The starting design is a 72-residue minibinder that lays its first helix across the target, an aminopeptidase P family protein from Bdellovibrionota. All structures and changes in binding described here come from computer predictions, with no laboratory measurement behind them.

Target sequence: MAMQDFGENFDLKQFYHARDIARDMAHELASKITPGMVEDEAHDLYKKICVKHGVEKNWHPAKLRFGPNTLKDFKEVSDPYTLQEDDIFYVDIGPVISGHEADYGETFTLGSNFEHRHVADCSKKIFDEVSVYWKENKTPGPKLYEWAKARAKNYGYILNMGSDGHRIGDFPHHVFFKGAIIECDEELLPNAWILEIQLDHPKLKFGAFYEDILK

Starting design: HYSPAVRLLAELYEQEDDAEFDLYINKQAYAKAKYYGDEKAGAILKIIETLKIIISILEEQIKIVRKLVAKE

In silico complex, binder last:
């Protein structure tokens, strides 16, 4: 078994379907997140959305980060916080659908604060630019994240290096490789990896997150 | 068709994923219990320590099974 292999049950069509469902679930959840909520309430909503979609397994805990908690990395514990009328949050979910891992993350804003909108938009824009760079240069993991770090700086943000990209595929991907993109010194193959872009605002107490299949 | 060793490895990783999921949930619960002065904090901490031991044992089992897979 090689680092970038897929399991015998991997089916690209089912893999993309799982990702599309995860994105639909993330958008459904975001539409129900309103000012005055705390993260625990959003987690309760996510559980209901899982039941609705017949999702019985998540391969990682949902990360539902509000306001200042958008600066937390994957393993950090959120601080108590109530979502405000003008605010920022992100959703990071990993349902298993038809034996395939999905992993989708996106940042949303409430109200009209330009600083919230700009960092959220930049997380997606940087993801797209990094994806194009990878395709054009057949980039290995360490170089890809060095390039992403420079792009974040050019937009006026700090790339949070605590959010590492990782393997994805048919469940569980750990059979092939448990490590991060930055540990892969080979050309990254399409559909084997999740690219994660987490931005910290250099002065204000919030950030943004975007992640999807590197395809 | 996976070999028996590869199937065992997948099962061990699934068990590890479940334990890591529970560890994360309990770390969140512990932080809240500590913040609000909830007397359940001590019990949650014991669950966290038990989960760490379980993960350590799974990691040793995974190491052994990965060697068997590598010989295939």
């Amino acid at each position: 078994m090689a680092m970038q292999d897929f399991g015998e049950n991997f089916d690209l069509k089912q893999f993309y379907h799982a990702r599309d469902i995860a994105r639909d679930m993330a958008h459904e959840l975001a539409s129900k997140i309103t000012p005055g909520m705390v993260e625990d309430e959003a987690h309760d909503l996510y559980k209901k959305i899982c039941v609705k979609h017949g999702v019985e397994k998540n391969w990682h805990p949902a990360k539902l980060r509000f306001g200042p908690n958008t600066l937390k990395d994957f393993k950090e514990v959120s601080d108590p916080y109530t979502l405000q009328e003008d605010d920022i949050f992100y959703v990071d979910i990993g349902p298993v659908i038809s034996g395939h891992e999905a992993d989708y993350g996106e940042t949303f804003t409430l109200g009209s604060n330009f600083e919230h909108r700009h960092v959220a938009d930049c997380s997606k824009k940087i993801f797209d630019e990094v994806s194009v760079y990878w395709k054009e240069n057949k980039t290995p993991g360490p170089k890809l994240y060095e390039w992403a770090k420079a792009r974040a700086k050019n937009y006026g943000y700090i790339l949070n290096m605590g959010s590492d990209g990782h393997r994805i595929g048919d469940f569980p991907h750990h059979v092939f490789f448990k490590g991060a993109i930055i540990e892969c010194d080979e050309e990254l193959l399409p559909n084997a990896w999740i690219l994660e872009i987490q931005l910290d605002h250099p002065k204000l107490k919030f950030g943004a997150f975007y992640e999807d299949i590197l395809k | 068709h996976y070999s028996p060793a590869v199937r065992l490895l997948a099962e061990l990783y699934e068990q590890e994923d479940d334990a890591e999921f529970d560890l994360y949930i309990n770390k969140q619960a512990y932080a809240k219990a500590k913040y609000y002065g909830d007397e359940k904090a001590g019990a949650i901490l014991k669950i966290i320590e038990t989960l760490k031991i379980i993960i350590s044992i799974l990691e040793e089992q995974i190491k052994i099974v990965r060697k068997l897979v590598a010989k295939e």

The binder's N-terminal loop holds the target's Glu8, mainly through Tyr2. Along the first helix, binder Ala10, Tyr13 and Glu14 meet the target's stretch from Phe171 to Val175, while Phe21 and Tyr24 flank target Pro61. Farther on, binder Gln28 and Tyr35 reach the target loop running from Val77 to Pro80. Salt bridges link the binder to the target's Asp40, Lys57 and Lys178.

Each candidate makes one or more replacements in the binder and is compared with the working design, the best one so far.

## Candidate 1: Position 56

What does Ser56→Phe do in the binder's second helix?

Result: The replacement is predicted to be neutral. Neither serine nor the much larger phenylalanine keeps up a contact with the target, so the ring appears to have nothing to bind. Ser56 stays.

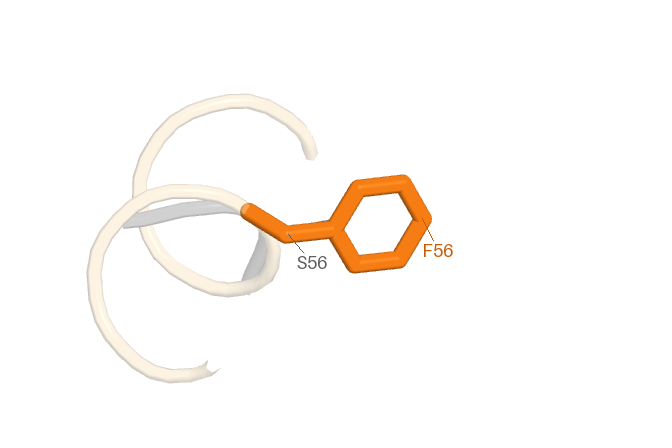
Ser56→Phe, with no target residue near enough to draw; close-ups show the old side chain in gray, the new one in orange and target residues in blue. Each close-up shows one of several predicted models, with close polar atoms joined by dashes; the description keeps to bonds found in a majority of the models.

## Candidate 2: Position 16

How does the first helix take a charge reversal, Glu16→Lys?

Result: The calculation disfavors it. Glu16 forms a salt bridge with the target's Lys178, and with lysine in its place the complex can no longer be modelled with confidence. Putting a positive charge opposite another probably turns attraction into repulsion. Glu16 stays.

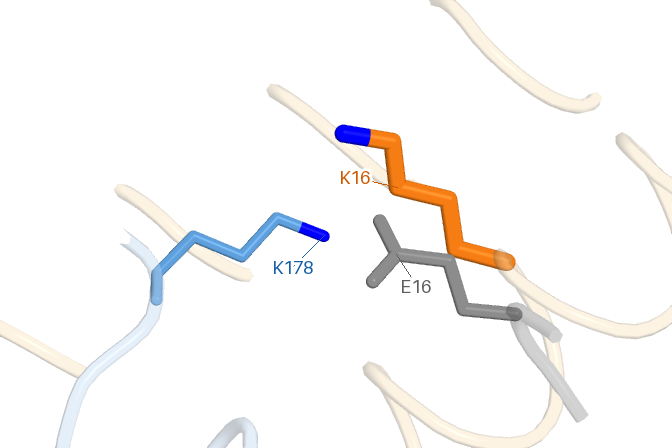
Glu16→Lys, shown with target Lys178.

## Candidate 3: Position 13

What happens when Tyr13→Glu trades a ring for an acid?

Result: The two designs perform about equally in silico. Glutamate still touches the target's His174 and Val175, as tyrosine does, and adds a salt bridge to Lys178. Binder Glu14 and Arg66 gain polar contacts, while Ala10 leaves target Pro172. The gains may simply offset the losses, and Tyr13 is kept.

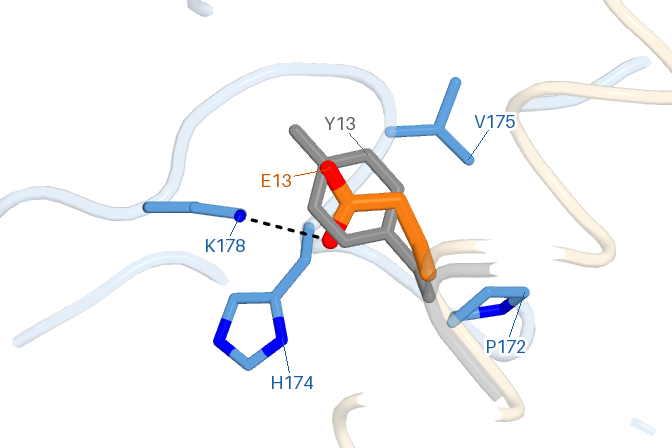
Tyr13→Glu among target Pro172, His174, Val175 and Lys178.

## Candidate 4: Position 10

How does Ala10→Glu fare, one helical turn earlier?

Result: The predicted effect is neutral. Alanine rests against the target's Pro172, whereas glutamate lies against Val175, and binder Glu20 picks up a salt bridge to target Lys178. Glutamate finds no charged partner, so it may just exchange one nonpolar contact for another. Ala10 remains.

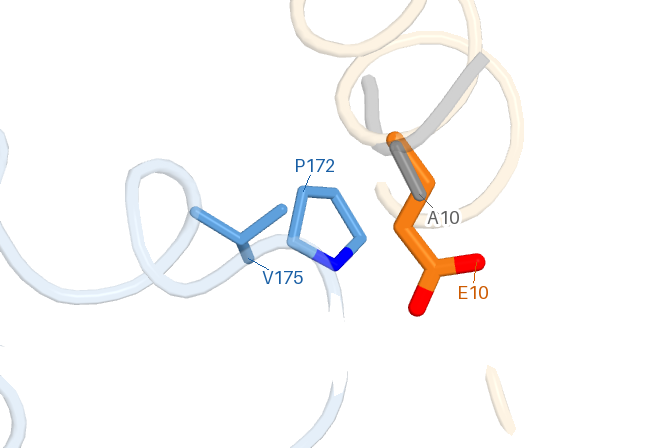
Ala10→Glu beside target Pro172 and Val175.

## Candidate 5: Position 24

What does Tyr24→Asn do in the middle of the interface?

Result: It is predicted to be strongly deleterious. Tyrosine lies against the target's Pro61 and Lys63, but the asparagine variant has no reliably predicted placement on the target. A short amide probably cannot cover the surface that the broad ring does. Tyr24 stays.

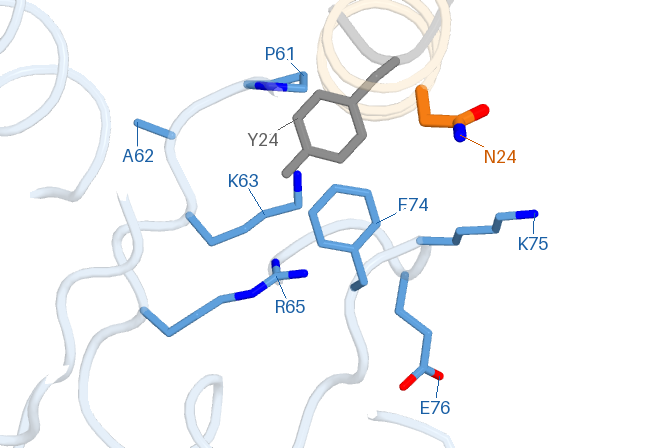
Tyr24→Asn, laid onto the earlier design's pose, with target residues including Pro61, Lys63, Arg65 and Glu76.

## Candidate 6: Position 32

What follows from reversing a charge with Lys32→Asp?

Result: This candidate outperforms the working design by a wide margin in silico. The local contacts do not explain why, since a salt bridge to the target's Asp40 gives way to two acids sitting close together.

The gains appear elsewhere. Binder Tyr24 now hydrogen-bonds to target Arg65 and the backbone of Glu76, and binder Glu20 pairs with target Lys178. Perhaps giving up the old bridge lets the helix settle differently. Asp32 joins the working design.

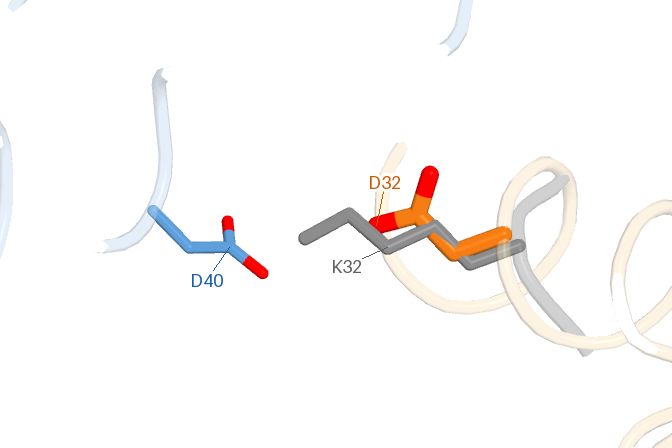
Lys32→Asp next to target Asp40.

## Candidate 7: Position 35

How does Tyr35→Arg play out at the far end of the interface?

Result: The calculation strongly disfavors it. Both side chains touch the target's Pro80, but with arginine, binder Tyr24 loses its hydrogen bonds to target Arg65 and Glu76 and its contact with Val77. A flat ring against proline may steady the helix better than a flexible, charged chain. Tyr35 stays.

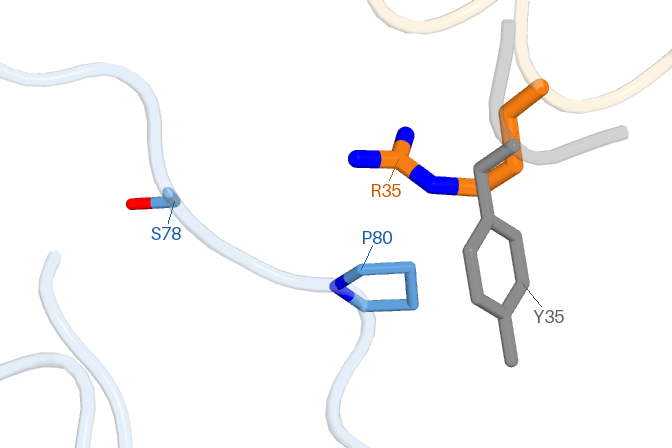
Tyr35→Arg with target Ser78 and Pro80.

## Candidate 8: Position 2

What does Tyr2→Asp do in the N-terminal loop?

Result: The candidate badly underperforms in silico. Tyrosine contacts the target's Gly7 and Glu8 and hydrogen-bonds to the latter. Aspartate keeps a backbone hydrogen bond, but loses Gly7 and the bond to Glu8's backbone, and its negative charge probably repels Glu8. Binder Tyr24 again loses its hydrogen bonds. Tyr2 is retained.

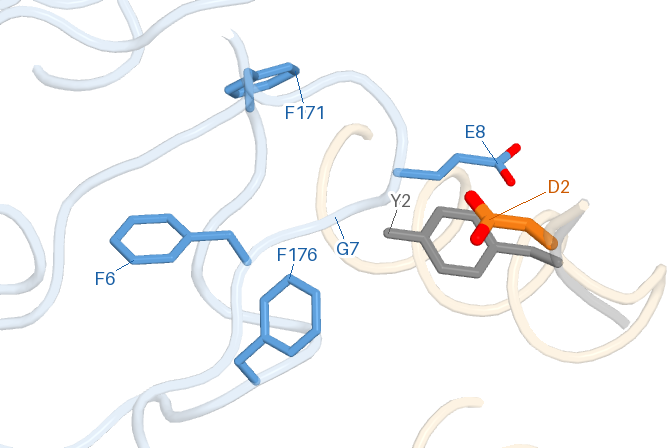
Tyr2→Asp with target Phe6, Gly7, Glu8, Phe171 and Phe176.

## Candidate 9: Position 21

What is the effect of a smaller hydrophobic side chain, Phe21→Val?

Result: It is predicted to be deleterious. Phenylalanine spans the target's Asn58, His60 and Pro61, while valine reaches only the last two. Binder Tyr13 and Glu14 gain contacts, but Asp17, Glu20 and Tyr24 each lose a polar one. Valine seems to fit this patch less fully, and Phe21 stays.

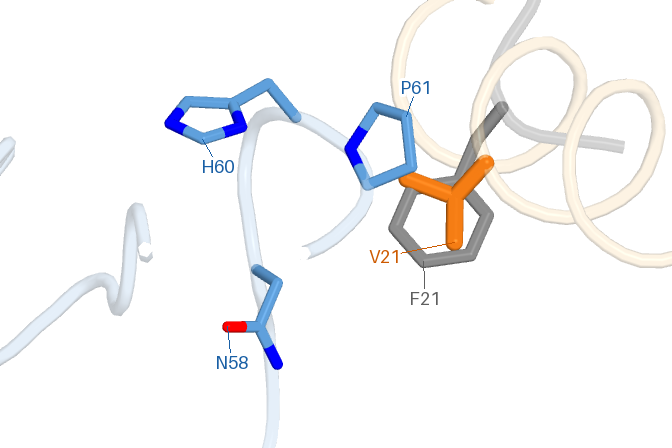
Phe21→Val against target Asn58, His60 and Pro61.

## Candidate 10: Position 10

How does a shorter acid behave here, with Ala10→Asp?

Result: The calculation disfavors it heavily. Alanine touches the target's Pro172, but with aspartate no dependable binding mode emerges. Aspartate holds its charge close to the backbone, perhaps too near this nonpolar surface, and it suits helices poorly. Glutamate's extra length could explain its neutral outcome, although that was in the starting design. Ala10 stays.

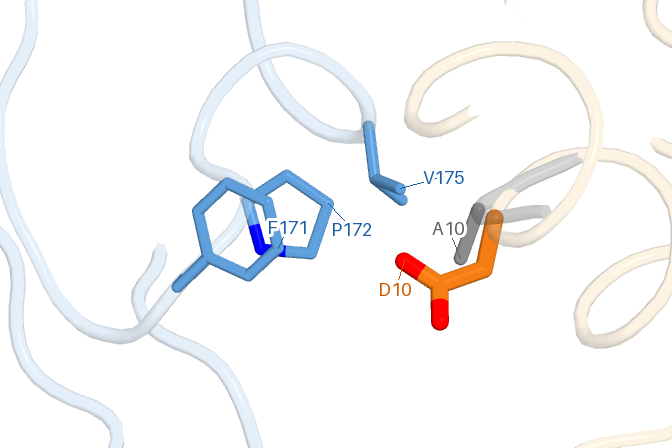
Ala10→Asp near target Phe171, Pro172 and Val175.

## Candidate 11: Position 13

What does a larger aromatic side chain do, as in Tyr13→Trp?

Result: The replacement is predicted to be highly deleterious. Tyrosine sits against the target's His174 and Val175, while the tryptophan variant's position on the target becomes uncertain. The double ring may be too bulky, though there are no trustworthy contacts to confirm that. Tyr13 remains.

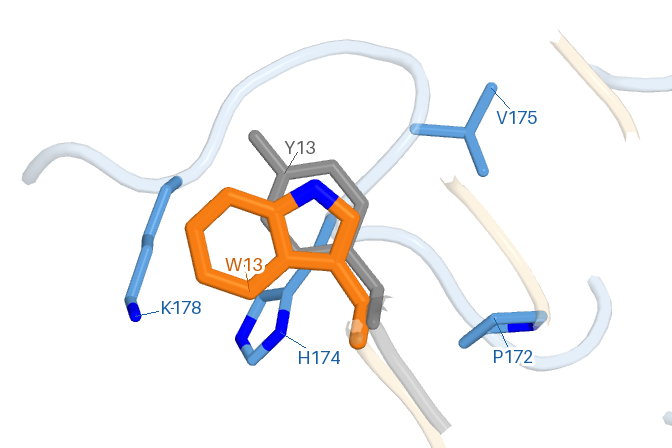
Tyr13→Trp with target Pro172, His174, Val175 and Lys178.

## Candidate 12: Positions 2 and 27

How do Tyr2→Pro and Lys27→Gln fare together?

Result: The pair underperforms in silico. Proline only grazes the target's Glu8, without tyrosine's hydrogen bonds, while position 27 just brushes target Val77 before and after. Binder Val6 loses target Met1, and Tyr24 loses its hydrogen bonds. Proline lacks a backbone NH, which makes it a plausible cause, but the replacements are not tested separately. Neither is kept.

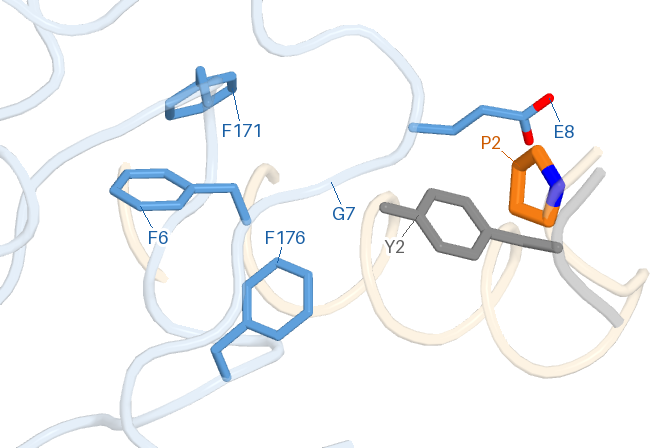
Tyr2→Pro with target Phe6, Gly7, Glu8, Phe171 and Phe176.

## Candidate 13: Position 10

What about a branched, nonpolar side chain, Ala10→Val?

Result: The calculation favors it. Valine keeps alanine's contact with the target's Pro172 and also reaches Val175, which suggests that it fills this nonpolar patch better. Binder Asp17 trades its hydrogen bond to target His174 for a salt bridge to Lys57 and contacts with Trp59 and Phe171. Val10 joins Asp32 in the working design.

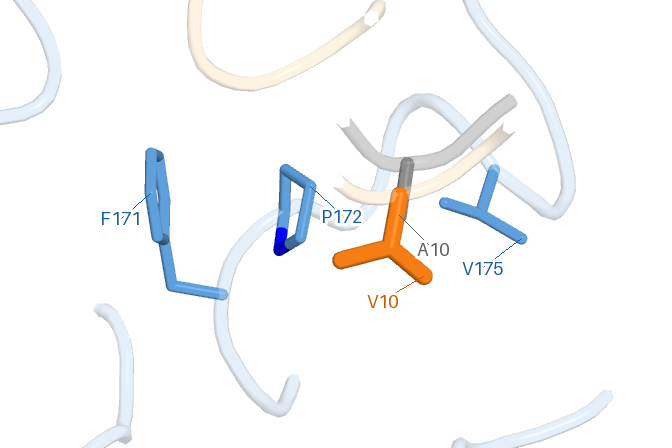
Ala10→Val with target Phe171, Pro172 and Val175.

## Candidate 14: Position 21

What difference does the added hydroxyl of Phe21→Tyr make?

Result: It is predicted to be deleterious. Tyrosine touches the same target residues, Asn58, His60 and Pro61, and its hydroxyl gains no hydrogen bond. Binder Tyr24 loses its bond to target Arg65 and its packing with Glu76 and Val77, so the extra group may nudge the helix. Phe21 stays.

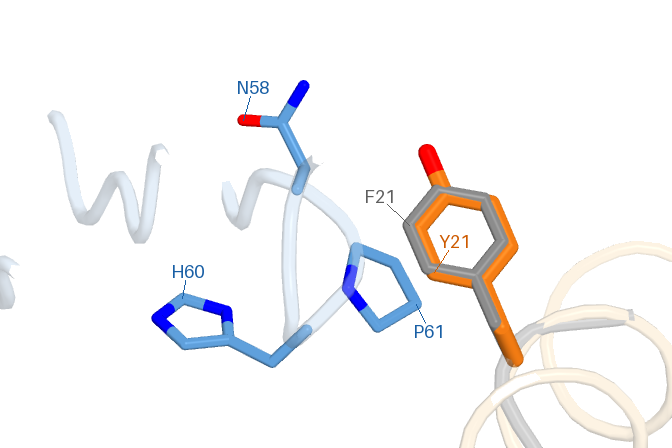
Phe21→Tyr against target Asn58, His60 and Pro61.

## Candidate 15: Position 35

How does Tyr35→Arg behave now that Val10 is present?

Result: It underperforms in silico, though by less than before. Arginine again takes over tyrosine's contact with the target's Pro80, and binder Tyr24 again loses contacts with target Arg65, Glu76 and Val77. The repeat supports the idea that this ring helps position the helix. Tyr35 is kept.

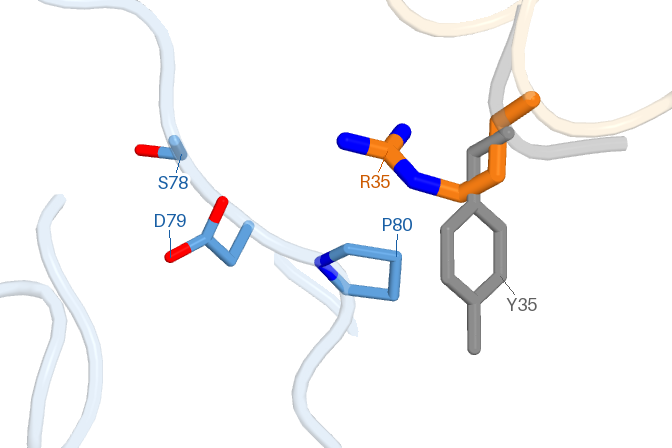
Tyr35→Arg with target Ser78, Asp79 and Pro80.

## Candidate 16: Positions 21 and 35

What happens when Phe21→Tyr and Tyr35→Arg are combined?

Result: The combination is strongly disfavored by the calculation, more so than either replacement alone. Both positions keep their target neighbors, yet binder Tyr24 loses its hydrogen bonds to target Arg65 and Glu76. The two disturbances appear to add up, and neither replacement is carried forward.

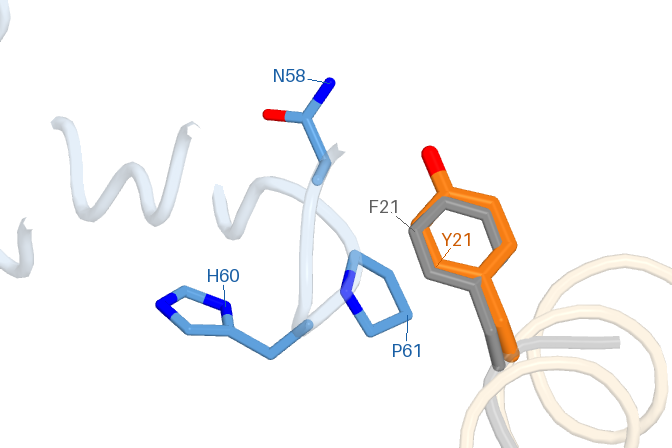
Phe21→Tyr with target Asn58, His60 and Pro61.

## Candidate 17: Position 13

How does Tyr13→Glu fare alongside Val10 and Asp32?

Result: This time it is predicted to be strongly deleterious. Glutamate again keeps the target's His174 and Val175 and bridges to Lys178. Binder Arg66 gains a hydrogen bond, but Asp17 returns to target His174, abandoning Lys57, Trp59 and Phe171. The starting design lacks that Asp17 arrangement, which may be why the same replacement was neutral there. Tyr13 stays.

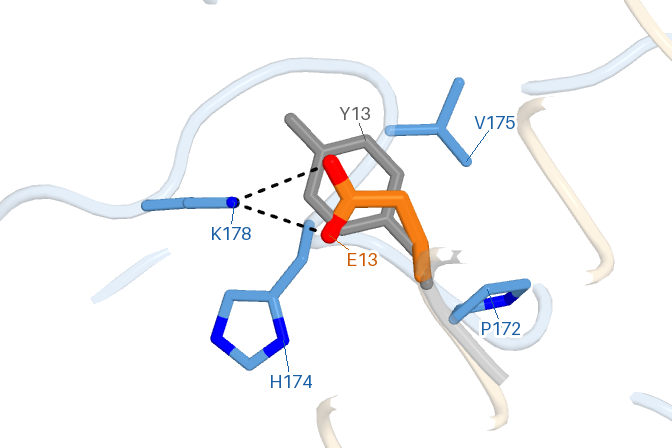
Tyr13→Glu among target Pro172, His174, Val175 and Lys178.

## Candidate 18: Positions 16 and 17

What comes of removing two neighboring charges with Glu16→Leu and Asp17→Asn?

Result: The pair is predicted to be beneficial. Leucine lies along the target's Lys178 in place of a salt bridge. Asparagine gives up the bridge to target Lys57, keeps Trp59 and Phe171, and hydrogen-bonds to Trp59's backbone, something its amide can do as a donor. Binder Val10 loses target Pro172.

Both lysines still have acidic partners in binder Glu20 and Asp18, so the removed charges may be redundant. The gain cannot be assigned to either replacement alone, and both are kept.

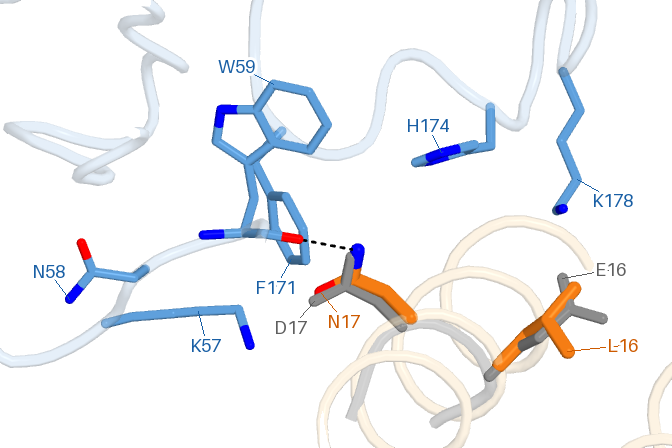
Glu16→Leu and Asp17→Asn with target Lys57, Asn58, Trp59, Phe171, His174 and Lys178.

## The overall best design

Candidate 18 is the best design, carrying Ala10→Val, Glu16→Leu, Asp17→Asn and Lys32→Asp. It far outperforms the starting design in silico, and its interface is predicted with confidence.

Final design: HYSPAVRLLVELYEQLNDAEFDLYINKQAYADAKYYGDEKAGAILKIIETLKIIISILEEQIKIVRKLVAKE

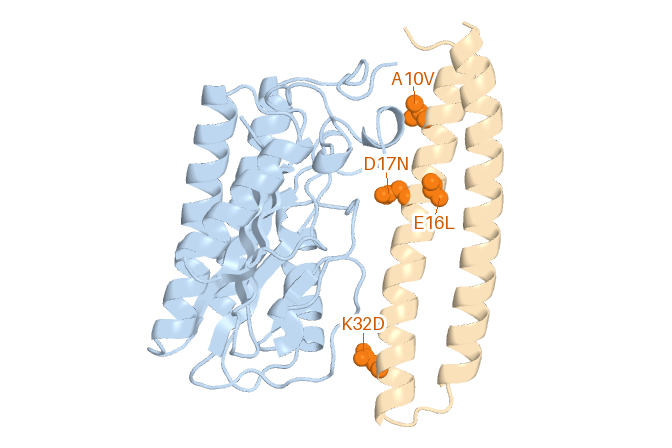
The final complex, with the target in pale blue, the binder in pale orange and the side chains that differ from the start as orange spheres.

## What this target wants from a binder

The predictions favor a helix held by a row of aromatic side chains, with one more in the loop before it. Binder Tyr2 holds target Glu8, Tyr13 lies against His174 and Val175, Phe21 covers Asn58, His60 and Pro61, and Tyr35 meets Pro80. Binder Tyr24 looks central: many disfavored candidates lose its hydrogen bonds to target Arg65 or Glu76, even when the replacement is far away.

Around these rings, the calculation prefers a compact hydrophobic residue, valine, at binder position 10. It favors leucine at 16 together with asparagine at 17, while Asp18 and Glu20 pair with the target's lysines. At 32 it prefers aspartate to lysine, for reasons the local contacts leave open.

The predictions argue against aspartate at binder positions 2 and 10, lysine at 16, asparagine at 24 and arginine at 35. They also discourage valine or tyrosine at 21, and tryptophan at 13, where glutamate is tolerated only in the starting design. A salt bridge alone is a poor guide on this surface, since favored candidates give some up and a strongly disfavored one gains one.